Interviewer: The target is the molybdopterin synthase sulfur carrier subunit from Actinomycetes, and the binder is a nanobody. Residues are numbered straight along each chain.

Target sequence: MEPVRVRLFAAAREAAGTSETTAEVATLGDLLDDLMRRYEDLGPVLTRCSVLLDGTRTTDRATVIPAGGTVDVLPPFAGG

Starting nanobody: QVQLQESGGGLVQAGGSLRLSCAASGGTSSLFAMAWFRQAPGKAREFAAGIILIVGYKDYEDSVKGRFTISRDNAKNTMYLQMNSLKPEDTAVYYCAAVDEDDYDGSNPLSDFTYWGKGTQVTVSS

Backbone model:
Amino acid sequence: MEPVRVRLFAAAREAAGTSETTAEVATLGDLLDDLMRRYEDLGPVLTRCSVLLDGTRTTDRATVIPAGGTVDVLPPFAGG
Amino acid sequence: QVQLQESGGGLVQAGGSLRLSCAASGGTSSLFAMAWFRQAPGKAREFAAGIILIVGYKDYEDSVKGRFTISRDNAKNTMYLQMNSLKPEDTAVYYCAAVDEDDYDGSNPLSDFTYWGKGTQVTVSS
């Protein structure tokens, strides 16, 4: 299983204490749950973030993350 | 210290187009986001369009979506706003803004952005 690469920006980076991590998960929902479990302060920030899968904004938790996929976590523009 | 210089403003008839440019200079390697804000006469300065530089993610105010396109050239020091199908309501001073990643949290765009240009006037006649 090739791990998912996660990049965390700005407030998400600060909340997690790192700018990059990996996870062994198959779906967006499992990734988000894994991140919230590992990073206690990230949960509240994630509710405000846009999540990009290979550059495309993605919201469906059932979305399958391709092998070697990259997920970017970005705080919103314009107050959310 | 980042410095921003807008250009490309002017007078245009409704339905016309303008392209604004924002040249950035100084310590630009740490910039996370750039954006265009606008301030119509007697109104507050408001977000119009923005781009997250490292990933190319773009967002727009609803009233300009589909008409305005934000972009950045390959040199990475100039941001553009292509404004098509202009309306008299688009009349405003347009400001280029930028922010370092450490200062950006997405809570309030006016307080998140720390570098500002002087503005360029866009006037759309009916």
């Amino acid at each position: 299983m090739e791990p998912v690469r996660v990049r965390l920006f700005a407030a998400a980076r600060e909340a997690a204490g790192t700018s990059e991590t990996t996870a062994e998960v198959a779906t967006l929902g499992d990734l988000l749950d894994d991140l919230m479990r590992r990073y206690e302060d990230l949960g509240p920030v994630l509710t405000r973030c846009s999540v990009l899968l290979d550059g495309t904004r993605t919201t469906d938790r059932a979305t399958v993350i391709p092998a070697g996929g990259t997920v970017d976590v970005l705080p919103p523009f314009a107050g959310g | 210290q980042v410095q921003l210089q807008e250009s490309g403003g002017g007078l245009v008839q409704a339905g016309g187009s303008l392209r604004l440019s924002c040249a950035a200079s100084g310590g630009t390697s740490s910039l996370f986001a750039m954006a265009w804000f606008r301030q119509a006469p007697g109104k507050a300065r408001e977000f119009a369009a923005g781009i997250i530089l490292i990933v190319g993610y773009k967002d727009y105010e609803d009233s300009v979506k589909g008409r305005f396109t934000i972009s950045r050239d390959n040199a990475k020091n100039t941001m553009y706003l292509q404004m098509n199908s202009l309306k008299p309501e688009d009349t405003a001073v347009y400001y280029c803004a930028a922010v370092d990643e450490d200062d950006y949290d997405g809570s309030n765009p006016l307080s998140d952005f720390t570098y500002w240009g002087k503005g360029t006037q866009v006037t759309v006649s009916s």

Every structure and every verdict on binding here is a computer's prediction; nothing has been measured.

The first variant carries E101P, G106P and S107I, all in CDR3. In the parent sequence, Glu101 forms a salt bridge with the target's Arg13, and its side chain hydrogen-bonds to the backbone of the target's Ala10. Gly106 and Ser107 make only glancing contact, mostly near the target's Arg48. Is the interaction with the target likely to be reinforced?

Designer: No, it is likely undermined, by a plain margin, so the parent sequence stays. The model doesn't settle on a placement for the new residues, so their contacts can't be read. One likely factor is that proline has no charge to offer Arg13, but three mutations came together and the blame can't be divided.

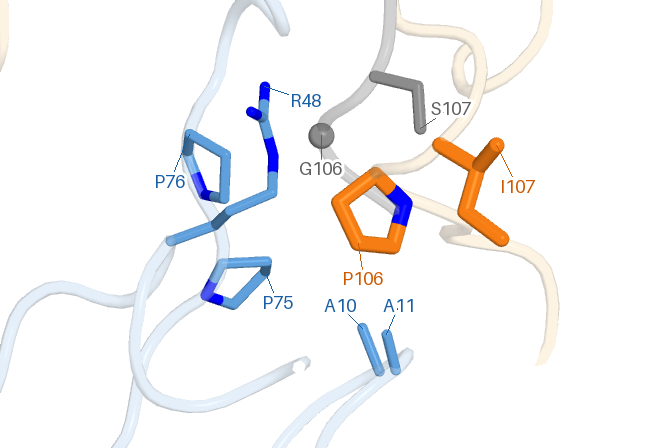
Close-up of G106P and S107I near the target's Ala10, Ala11, Arg48, Pro75 and Pro76, with the old side chains gray, the new ones orange and the target's residues blue. Here and below, any dashes link polar atoms that lie close in one sampled model; the text counts only contacts that most of the models share.

Interviewer: Next come F32D in CDR1, G50S in CDR2 and Y104K in CDR3. Phe32 packs against the target's Phe9 and Ala10, and Gly50 brushes its Phe77. Tyr104 packs on Ala10 and Pro75, while its side chain hydrogen-bonds to the backbone of Pro76 and Phe77. Does this variant undermine what the parent sequence already does well?

Designer: Yes, the predictions say it undermines it badly. The parent sequence stands. No reliable position emerges for the three replacements. My inference is that charged Asp and Lys are poor substitutes for aromatic rings resting on greasy target residues.

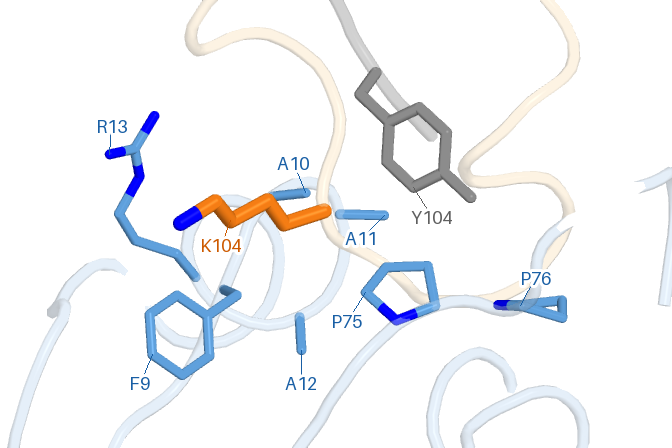
Close-up of Y104K near the target's Phe9, Ala10, Ala11, Ala12, Arg13, Pro75 and Pro76, with the variant laid onto the earlier design's pose.

Interviewer: Now V55Y in CDR2, with Y104N and S107L in CDR3. Val55 packs on the target's Phe9 and Leu74. Tyr104 has the contacts we just described, and Ser107 only grazes Arg48. True or false: this variant would outperform the parent sequence in binding the target?

Designer: False; it is expected to underperform, so nothing is carried forward. The modelled placement is again too uncertain to list new contacts. Asparagine lacks the aromatic ring that tyrosine lays on Ala10 and Pro75, which may matter here, though the other two mutations could share the fault.

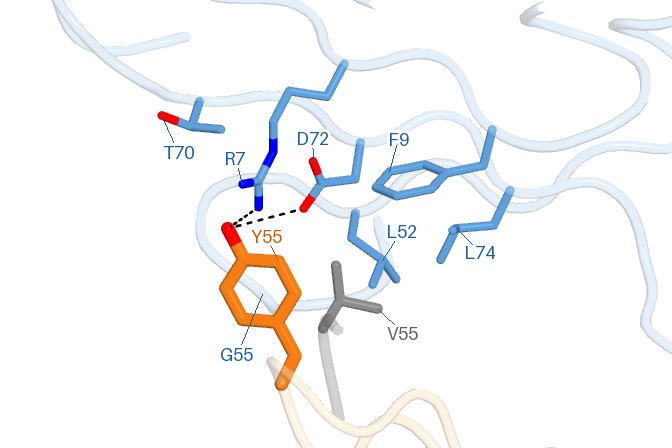
Close-up of V55Y near the target's Arg7, Phe9, Leu52, Gly55, Thr70, Asp72 and Leu74.

Interviewer: The next variant pairs I52V in CDR2 with S107R in CDR3. Ile52 packs on the target's Phe77, and Ser107 still just grazes Arg48. Does the pair leave binding intact?

Designer: Yes, and it is predicted to improve it, so this variant becomes the parent sequence. Val52 keeps the packing on Phe77. Arg107 packs along Arg48 despite the like charges. Elsewhere, Tyr104 gains a backbone-to-backbone hydrogen bond with the target's Ala11 and packing on Pro76. Arginine's longer side chain probably offers more surface than serine's, but the two mutations weren't separated.

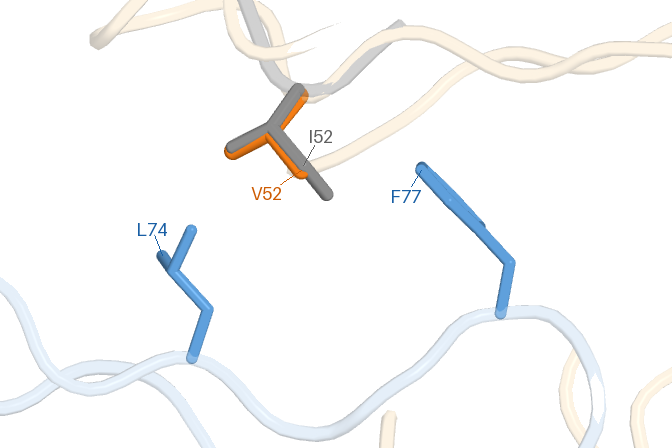
Close-up of I52V near the target's Leu74 and Phe77.

Interviewer: On that new parent, Y104R and G106F are tried together in CDR3. Tyr104 now packs on the target's Ala10, Pro75, Pro76 and Phe77, bonds backbone to backbone with Ala11, and has its side-chain hydrogen bonds to the backbone of Pro76 and Phe77. Gly106 has only light contacts. Is this variant a poorer binder than the parent sequence?

Designer: Yes, a poorer binder, according to the predictions, and the parent is kept. Arg104 finds no steady partner on the target. Phe106 does pack on Ala10 and Glu14, and Val52 picks up Leu74, but Phe32 loses Ala10 and Val55 loses both Phe9 and Leu74. The likely reason is that the new aromatic contact doesn't repay everything given up around it.

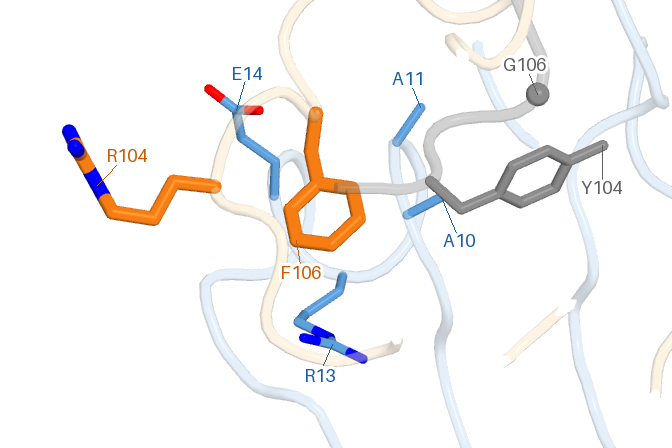
Close-up of Y104R and G106F near the target's Ala10, Ala11, Arg13 and Glu14, with the old binder laid onto the new pose.

Interviewer: Then a single mutation, Y104F. It removes only the hydroxyl group, and with it the side-chain hydrogen bonds to the backbone of Pro76 and Phe77. Does the binder bind the target better with it?

Designer: Yes, better, the model predicts, and Phe104 joins the parent sequence. It keeps the packing on Ala10, Pro75, Pro76 and Phe77, and the backbone bond with Ala11. As this mutation was made alone, the gain belongs to it. Perhaps a fully greasy ring simply suits this mostly nonpolar patch better than one carrying a polar group.

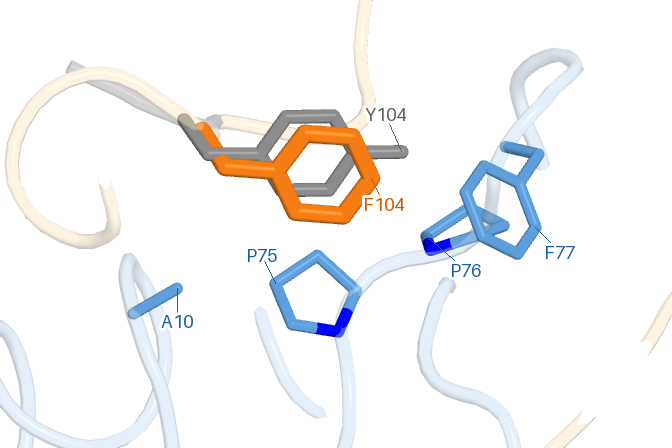
Close-up of Y104F near the target's Ala10, Pro75, Pro76 and Phe77.

Interviewer: Next are I54V and V55I in CDR2, plus D105T in CDR3. Ile54 packs on the target's Phe9, and Val55 on Phe9 and Leu74. Asp105 has a backbone hydrogen bond to Arg48 and a salt bridge with it. Is the interaction likely to be reinforced?

Designer: Yes, likely reinforced, so all three mutations are carried forward. Ile55 still packs on Phe9, while Val54 hardly reaches it. Thr105 keeps the backbone bond but loses the salt bridge. Asp59 gains a salt bridge with the target's Arg57. Against that, Phe32 and Tyr57 lose Leu74, and Gly106 loses a backbone bond to Arg48. The contact changes don't clearly explain the gain, and the credit can't be assigned to one mutation.

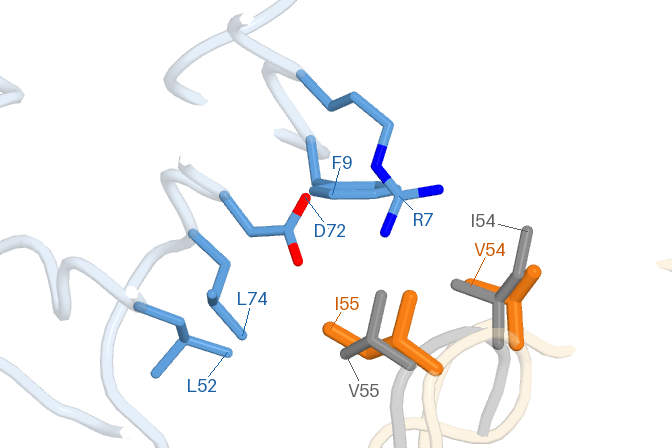
Close-up of V55I and I54V near the target's Arg7, Phe9, Leu52, Asp72 and Leu74.

Interviewer: Now V99Q and R107T, both in CDR3. Val99 has no steady contact with the target, and Arg107 packs on Arg48. Does this variant undermine what the parent sequence does well?

Designer: Yes, severely, by the model's reckoning, and the parent remains. Yet Thr107 still packs on Arg48, Gln99 touches nothing steadily, and Ile55 even gains Leu74. The contacts don't account for so large a loss. One possibility is that polar glutamine, in place of greasy valine, disturbs the nanobody itself.

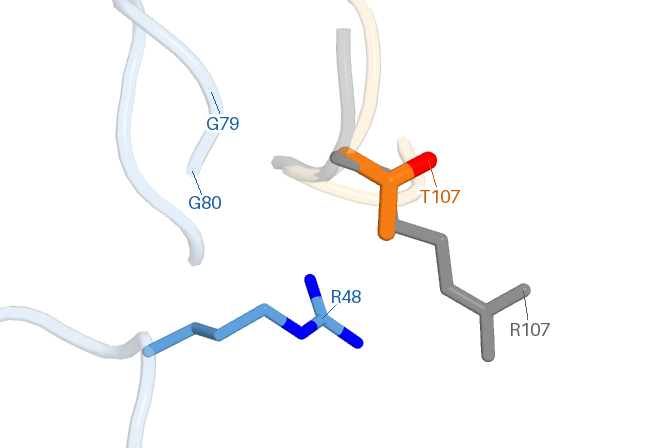
Close-up of R107T near the target's Arg48, Gly79 and Gly80.

Interviewer: I51P stands alone, in CDR2. Ile51 makes only slight contact with the target's Phe77. True or false: this variant would outperform the parent sequence?

Designer: False; it would underperform by a wide margin, on these predictions. The parent is unchanged. Proline's position at the interface isn't resolved with any confidence. Since Ile51 touches so little, the harm probably comes from proline's rigid backbone rather than from a lost contact.

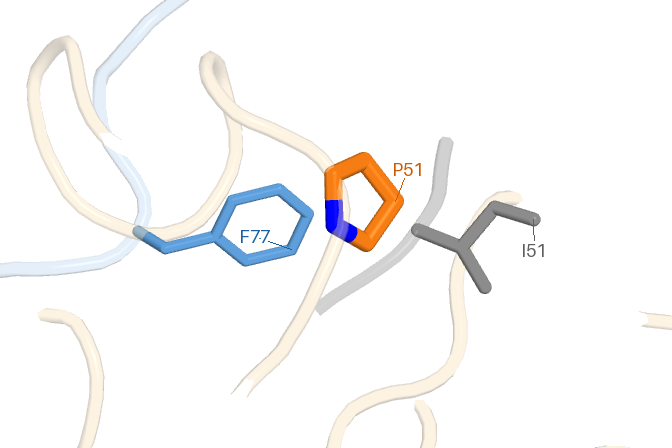
Close-up of I51P near the target's Phe77, with the variant laid onto the earlier design's pose.

Interviewer: Next, K58T in CDR2 with R107E in CDR3. Lys58 has no steady contact, while Arg107 packs on the like-charged Arg48. Does the variant leave binding intact?

Designer: Yes, essentially untouched, the predictions suggest. With no advantage to carry forward, the parent sequence stays. Glu107 packs on Arg48 and adds a salt bridge, as opposite charges allow, while Thr58 remains without steady contact. Why the salt bridge brings no net gain isn't evident from the contacts.

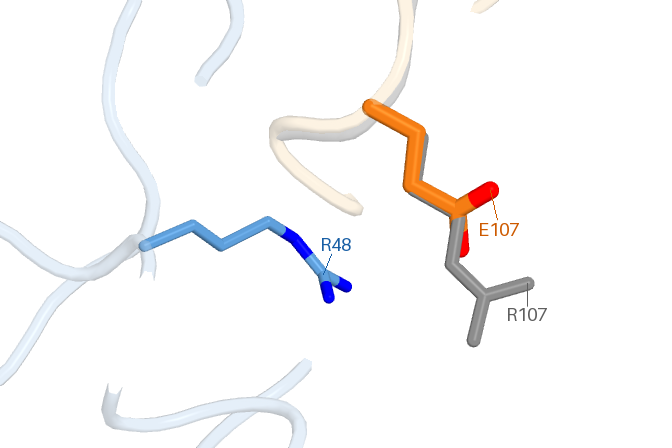
Close-up of R107E near the target's Arg48.

Interviewer: The next variant has F32N in CDR1, I55E in CDR2 and F104Y in CDR3. Phe32 and Ile55 both pack on the target's Phe9. Phe104 covers Ala10, Pro75, Pro76 and Phe77, with its backbone bonded to Ala11. Is this a poorer binder than the parent sequence?

Designer: Yes, a much poorer binder, as modelled, and the parent is retained. The new side chains have no trustworthy placement. Polar asparagine and charged glutamate are probably ill-suited to greasy Phe9, although the variant doesn't separate them from the change at 104.

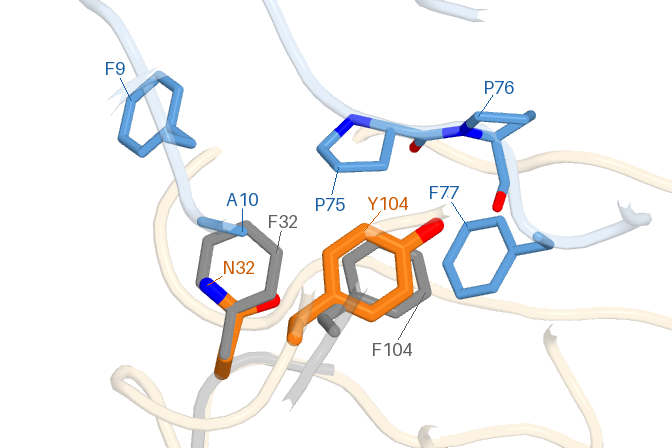
Close-up of F104Y and F32N near the target's Phe9, Ala10, Pro75, Pro76 and Phe77, with the variant laid onto the earlier design's pose.

Interviewer: V52D is another lone mutation in CDR2. Val52 packs on the target's Phe77. Does the binder bind the target better with it?

Designer: No, far worse, according to the prediction, and Val52 stays. Asp52 still touches Phe77 and adds Leu74. Phe32 also gains Leu74, Val54 gains Phe9 and Ile55 gains Leu52. However, Asp59 loses its salt bridge with Arg57, and Phe113 loses Phe77. The likely problem is a negative charge pressed against greasy residues, so a longer list of contacts doesn't mean a better interface.

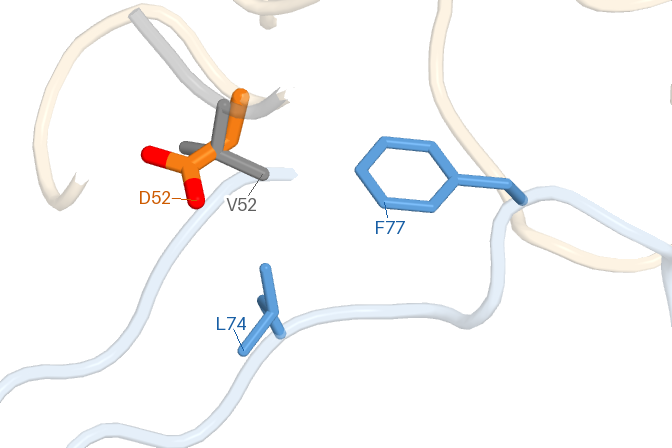
Close-up of V52D near the target's Leu74 and Phe77.

Interviewer: F104L and R107E come together in CDR3. Phe104 has the broad packing we've discussed, and Arg107 lies along the target's Arg48. Is the interaction likely to be reinforced?

Designer: No, likely undermined, though not among the steepest predicted losses. The parent holds. Leu104 keeps Ala10, Pro75, Phe77 and the backbone bond with Ala11, but loses Pro76. Glu107 forms its salt bridge with Arg48, while Tyr57 and Pro109 gain Phe77. R107E was about neutral beside K58T, so the missing aromatic ring at 104 is the likelier cause, though not a proven one.

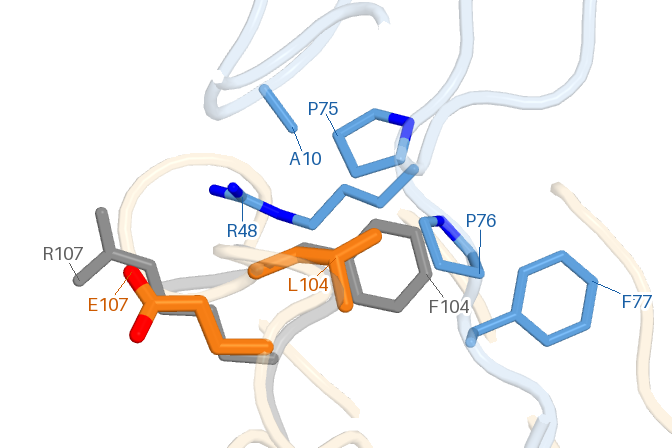
Close-up of F104L and R107E near the target's Ala10, Arg48, Pro75, Pro76 and Phe77.

Interviewer: Now D59P in CDR2 and G106F in CDR3. Asp59 forms a salt bridge with the target's Arg57 and packs on Phe77. Gly106 makes a backbone-to-backbone hydrogen bond with Gly80. Does this undermine what the parent sequence does well?

Designer: Yes, it is predicted to undermine it heavily, so the parent stays. Neither new residue is placed confidently. Proline can't supply the negative charge that pairs with Arg57, which probably contributes, but G106F may be just as much to blame.

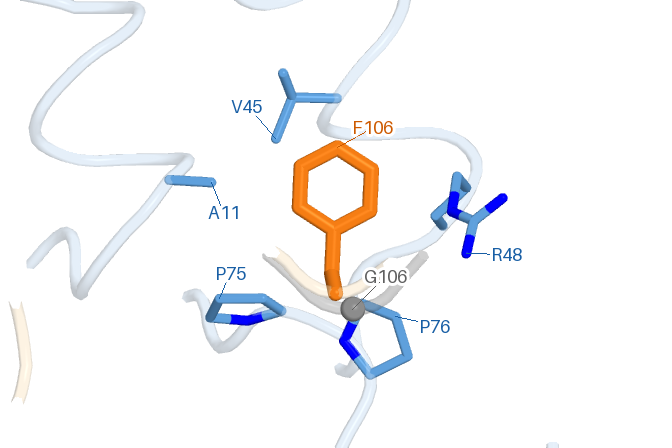
Close-up of G106F near the target's Ala11, Val45, Arg48, Pro75 and Pro76.

Interviewer: Two lysines next: I55K in CDR2 and P109K in CDR3. Ile55 packs on the target's Phe9, and Pro109 on its Ala78. True or false: this variant would outperform the parent sequence?

Designer: False; the model expects it to fall far short, and the parent is kept. The lysines' contacts are too uncertain to describe. Putting positive charge where greasy side chains met greasy partners is the probable trouble, with no way to say which lysine costs more.

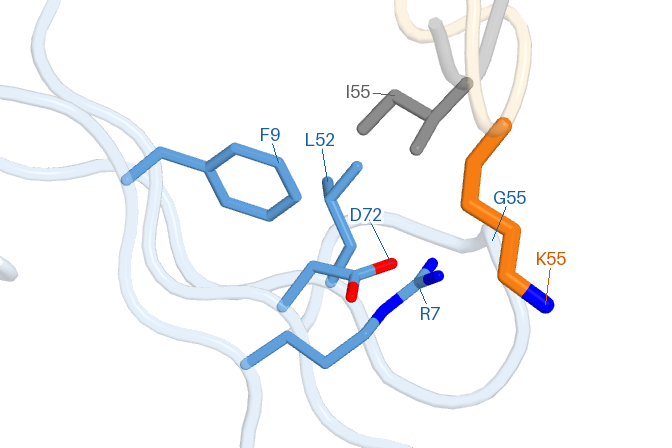
Close-up of I55K near the target's Arg7, Phe9, Leu52, Gly55 and Asp72.

Interviewer: This variant has V52I in CDR2, with F104Y and T105D in CDR3. Val52 packs on the target's Phe77, Phe104 has its usual broad contact, and Thr105 has a backbone hydrogen bond to Arg48. Does it leave binding intact?

Designer: No, it is predicted to impair binding greatly, and the parent stands. Ile52 adds Leu74, and Asp105 adds a salt bridge to the backbone bond with Arg48. Tyr104's side chain bonds to the backbone of Pro76 and Phe77, but it loses its packing there and its backbone bond with Ala11. Perhaps the added polar contacts don't repay that loss.

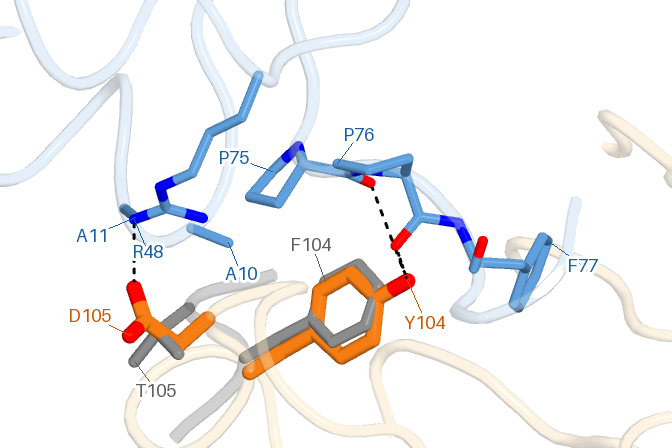
Close-up of F104Y and T105D near the target's Ala10, Ala11, Arg48, Pro75, Pro76 and Phe77.

Interviewer: Now E101A, G106P and R107I, all in CDR3. Glu101 has its salt bridge with the target's Arg13 and its side-chain bond to the backbone of Ala10. Gly106 bonds with Gly80, and Arg107 packs on Arg48. Is this a poorer binder?

Designer: Yes, much poorer, by prediction, and the parent is unchanged. The model gives no dependable view of the new contacts. Alanine can't pair with Arg13's positive charge, a plausible part of the loss, but the other two mutations cloud the picture.

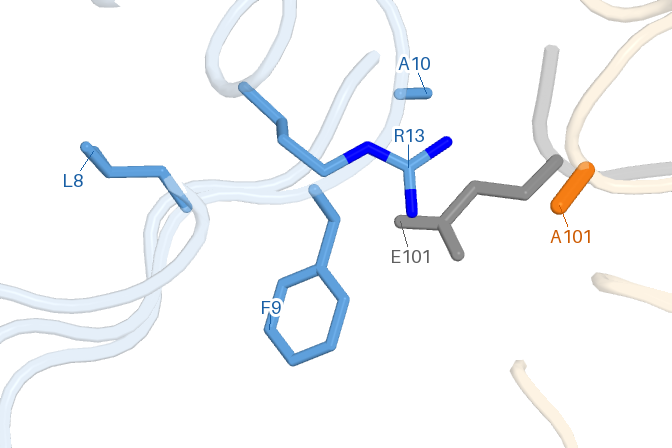
Close-up of E101A near the target's Leu8, Phe9, Ala10 and Arg13.

Interviewer: Next, I55V in CDR2 with F104Y and R107I in CDR3. Ile55 packs on the target's Phe9, Phe104 on its four-residue patch, and Arg107 on Arg48. Does the binder bind better with these?

Designer: No, far worse, the predictions say, and the parent remains. Val55 packs on both Phe9 and Leu74, and Ile107 still packs on Arg48. Tyr104 keeps its whole patch and adds side-chain bonds to the backbone of Pro76 and Phe77. Phe32 and Tyr57 gain Leu74, and Val54 gains Phe9. But the backbone bond with Ala11 and Asp59's salt bridge with Arg57 both vanish. Those losses may matter, though they hardly explain such a large drop.

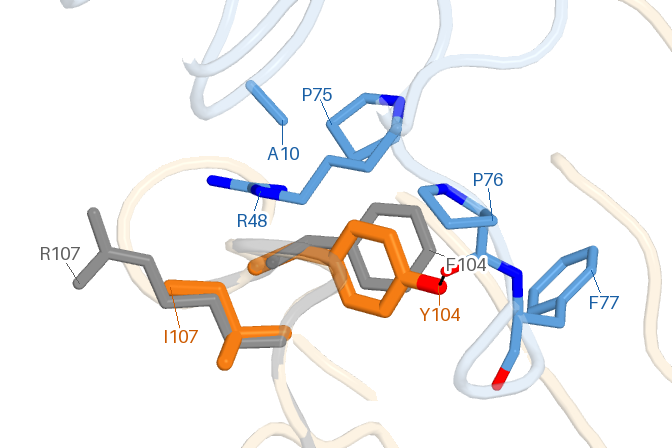
Close-up of F104Y and R107I near the target's Ala10, Arg48, Pro75, Pro76 and Phe77.

Interviewer: And E101Y with F104W, again in CDR3? Glu101 is paired with the target's Arg13, and Phe104 sits on Ala10, Pro75, Pro76 and Phe77. Is the interaction likely to be reinforced?

Designer: No, likely undermined, and by a large margin, so the parent sequence is kept. No firm placement emerges for either residue. Tyrosine lacks the negative charge that answers Arg13, and tryptophan is bulkier than phenylalanine; either could be responsible.

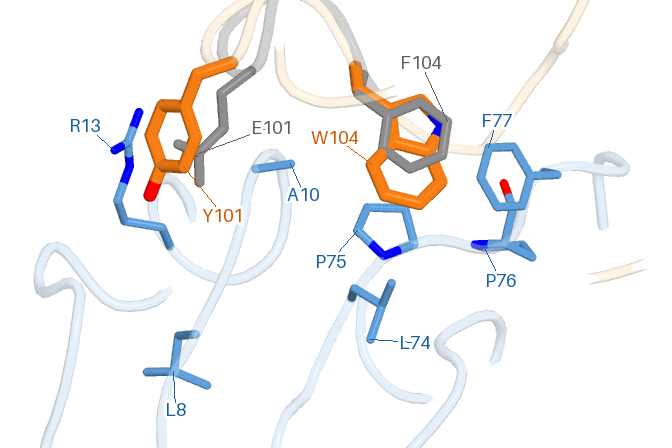
Close-up of F104W and E101Y near the target's Leu8, Ala10, Arg13, Leu74, Pro75, Pro76 and Phe77, with the variant laid onto the earlier design's pose.

Interviewer: So which sequence is the overall best?

Designer: The one with I52V, I54V, V55I, Y104F, D105T and S107R. It is predicted to bind far better than the starting design.

Final sequence: QVQLQESGGGLVQAGGSLRLSCAASGGTSSLFAMAWFRQAPGKAREFAAGIVLVIGYKDYEDSVKGRFTISRDNAKNTMYLQMNSLKPEDTAVYYCAAVDEDDFTGRNPLSDFTYWGKGTQVTVSS

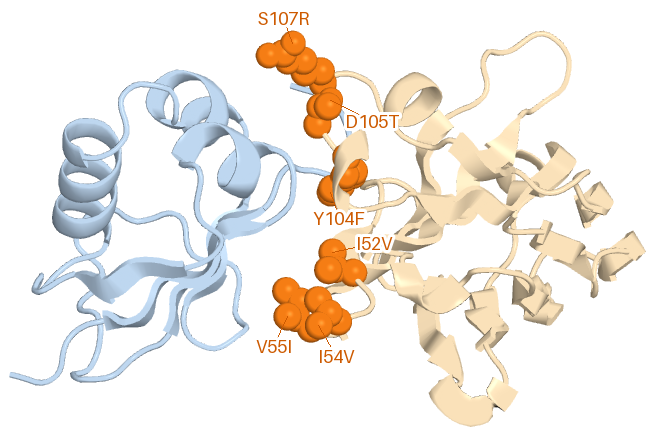
The whole final complex, with the target pale blue, the binder pale orange and the side chains that differ from the start shown as orange spheres.

Interviewer: What does this target want from a binder?

Designer: Above all, the predictions favor phenylalanine at 104, against Ala10, Pro75, Pro76 and Phe77. Y104F helped on its own. Variants with Arg, Lys, Asn, Leu, Trp or a return to Tyr there all lost ground, though always alongside other mutations.

In CDR2, they favor a compact greasy residue at 52, facing Phe77. Valine serves well, and aspartate alone was very costly. Phe32 and residue 55 face Phe9, where greasy side chains look best; variants bringing charge to either position did badly, but in combinations.

Charge has its place at the edges. The predictions favor keeping Glu101, which pairs with Arg13, and Asp59, which pairs with Arg57. Every variant that replaced either one fell back, again with other changes present. Asp102 also pairs with Arg13, but was never tested.

Position 107, beside Arg48, seems more forgiving: Arg arrived with an improvement, and Glu was about neutral alongside K58T. At 105, threonine is acceptable, with its backbone still bonded to Arg48.

As for what to avoid, the clearest warnings are proline at 51 and a charge at 52, since each was tested alone. Replacing Gly106 with Pro or Phe also looks unwise, though less certainly. And counting contacts isn't enough: several variants gained some and were still predicted to bind worse.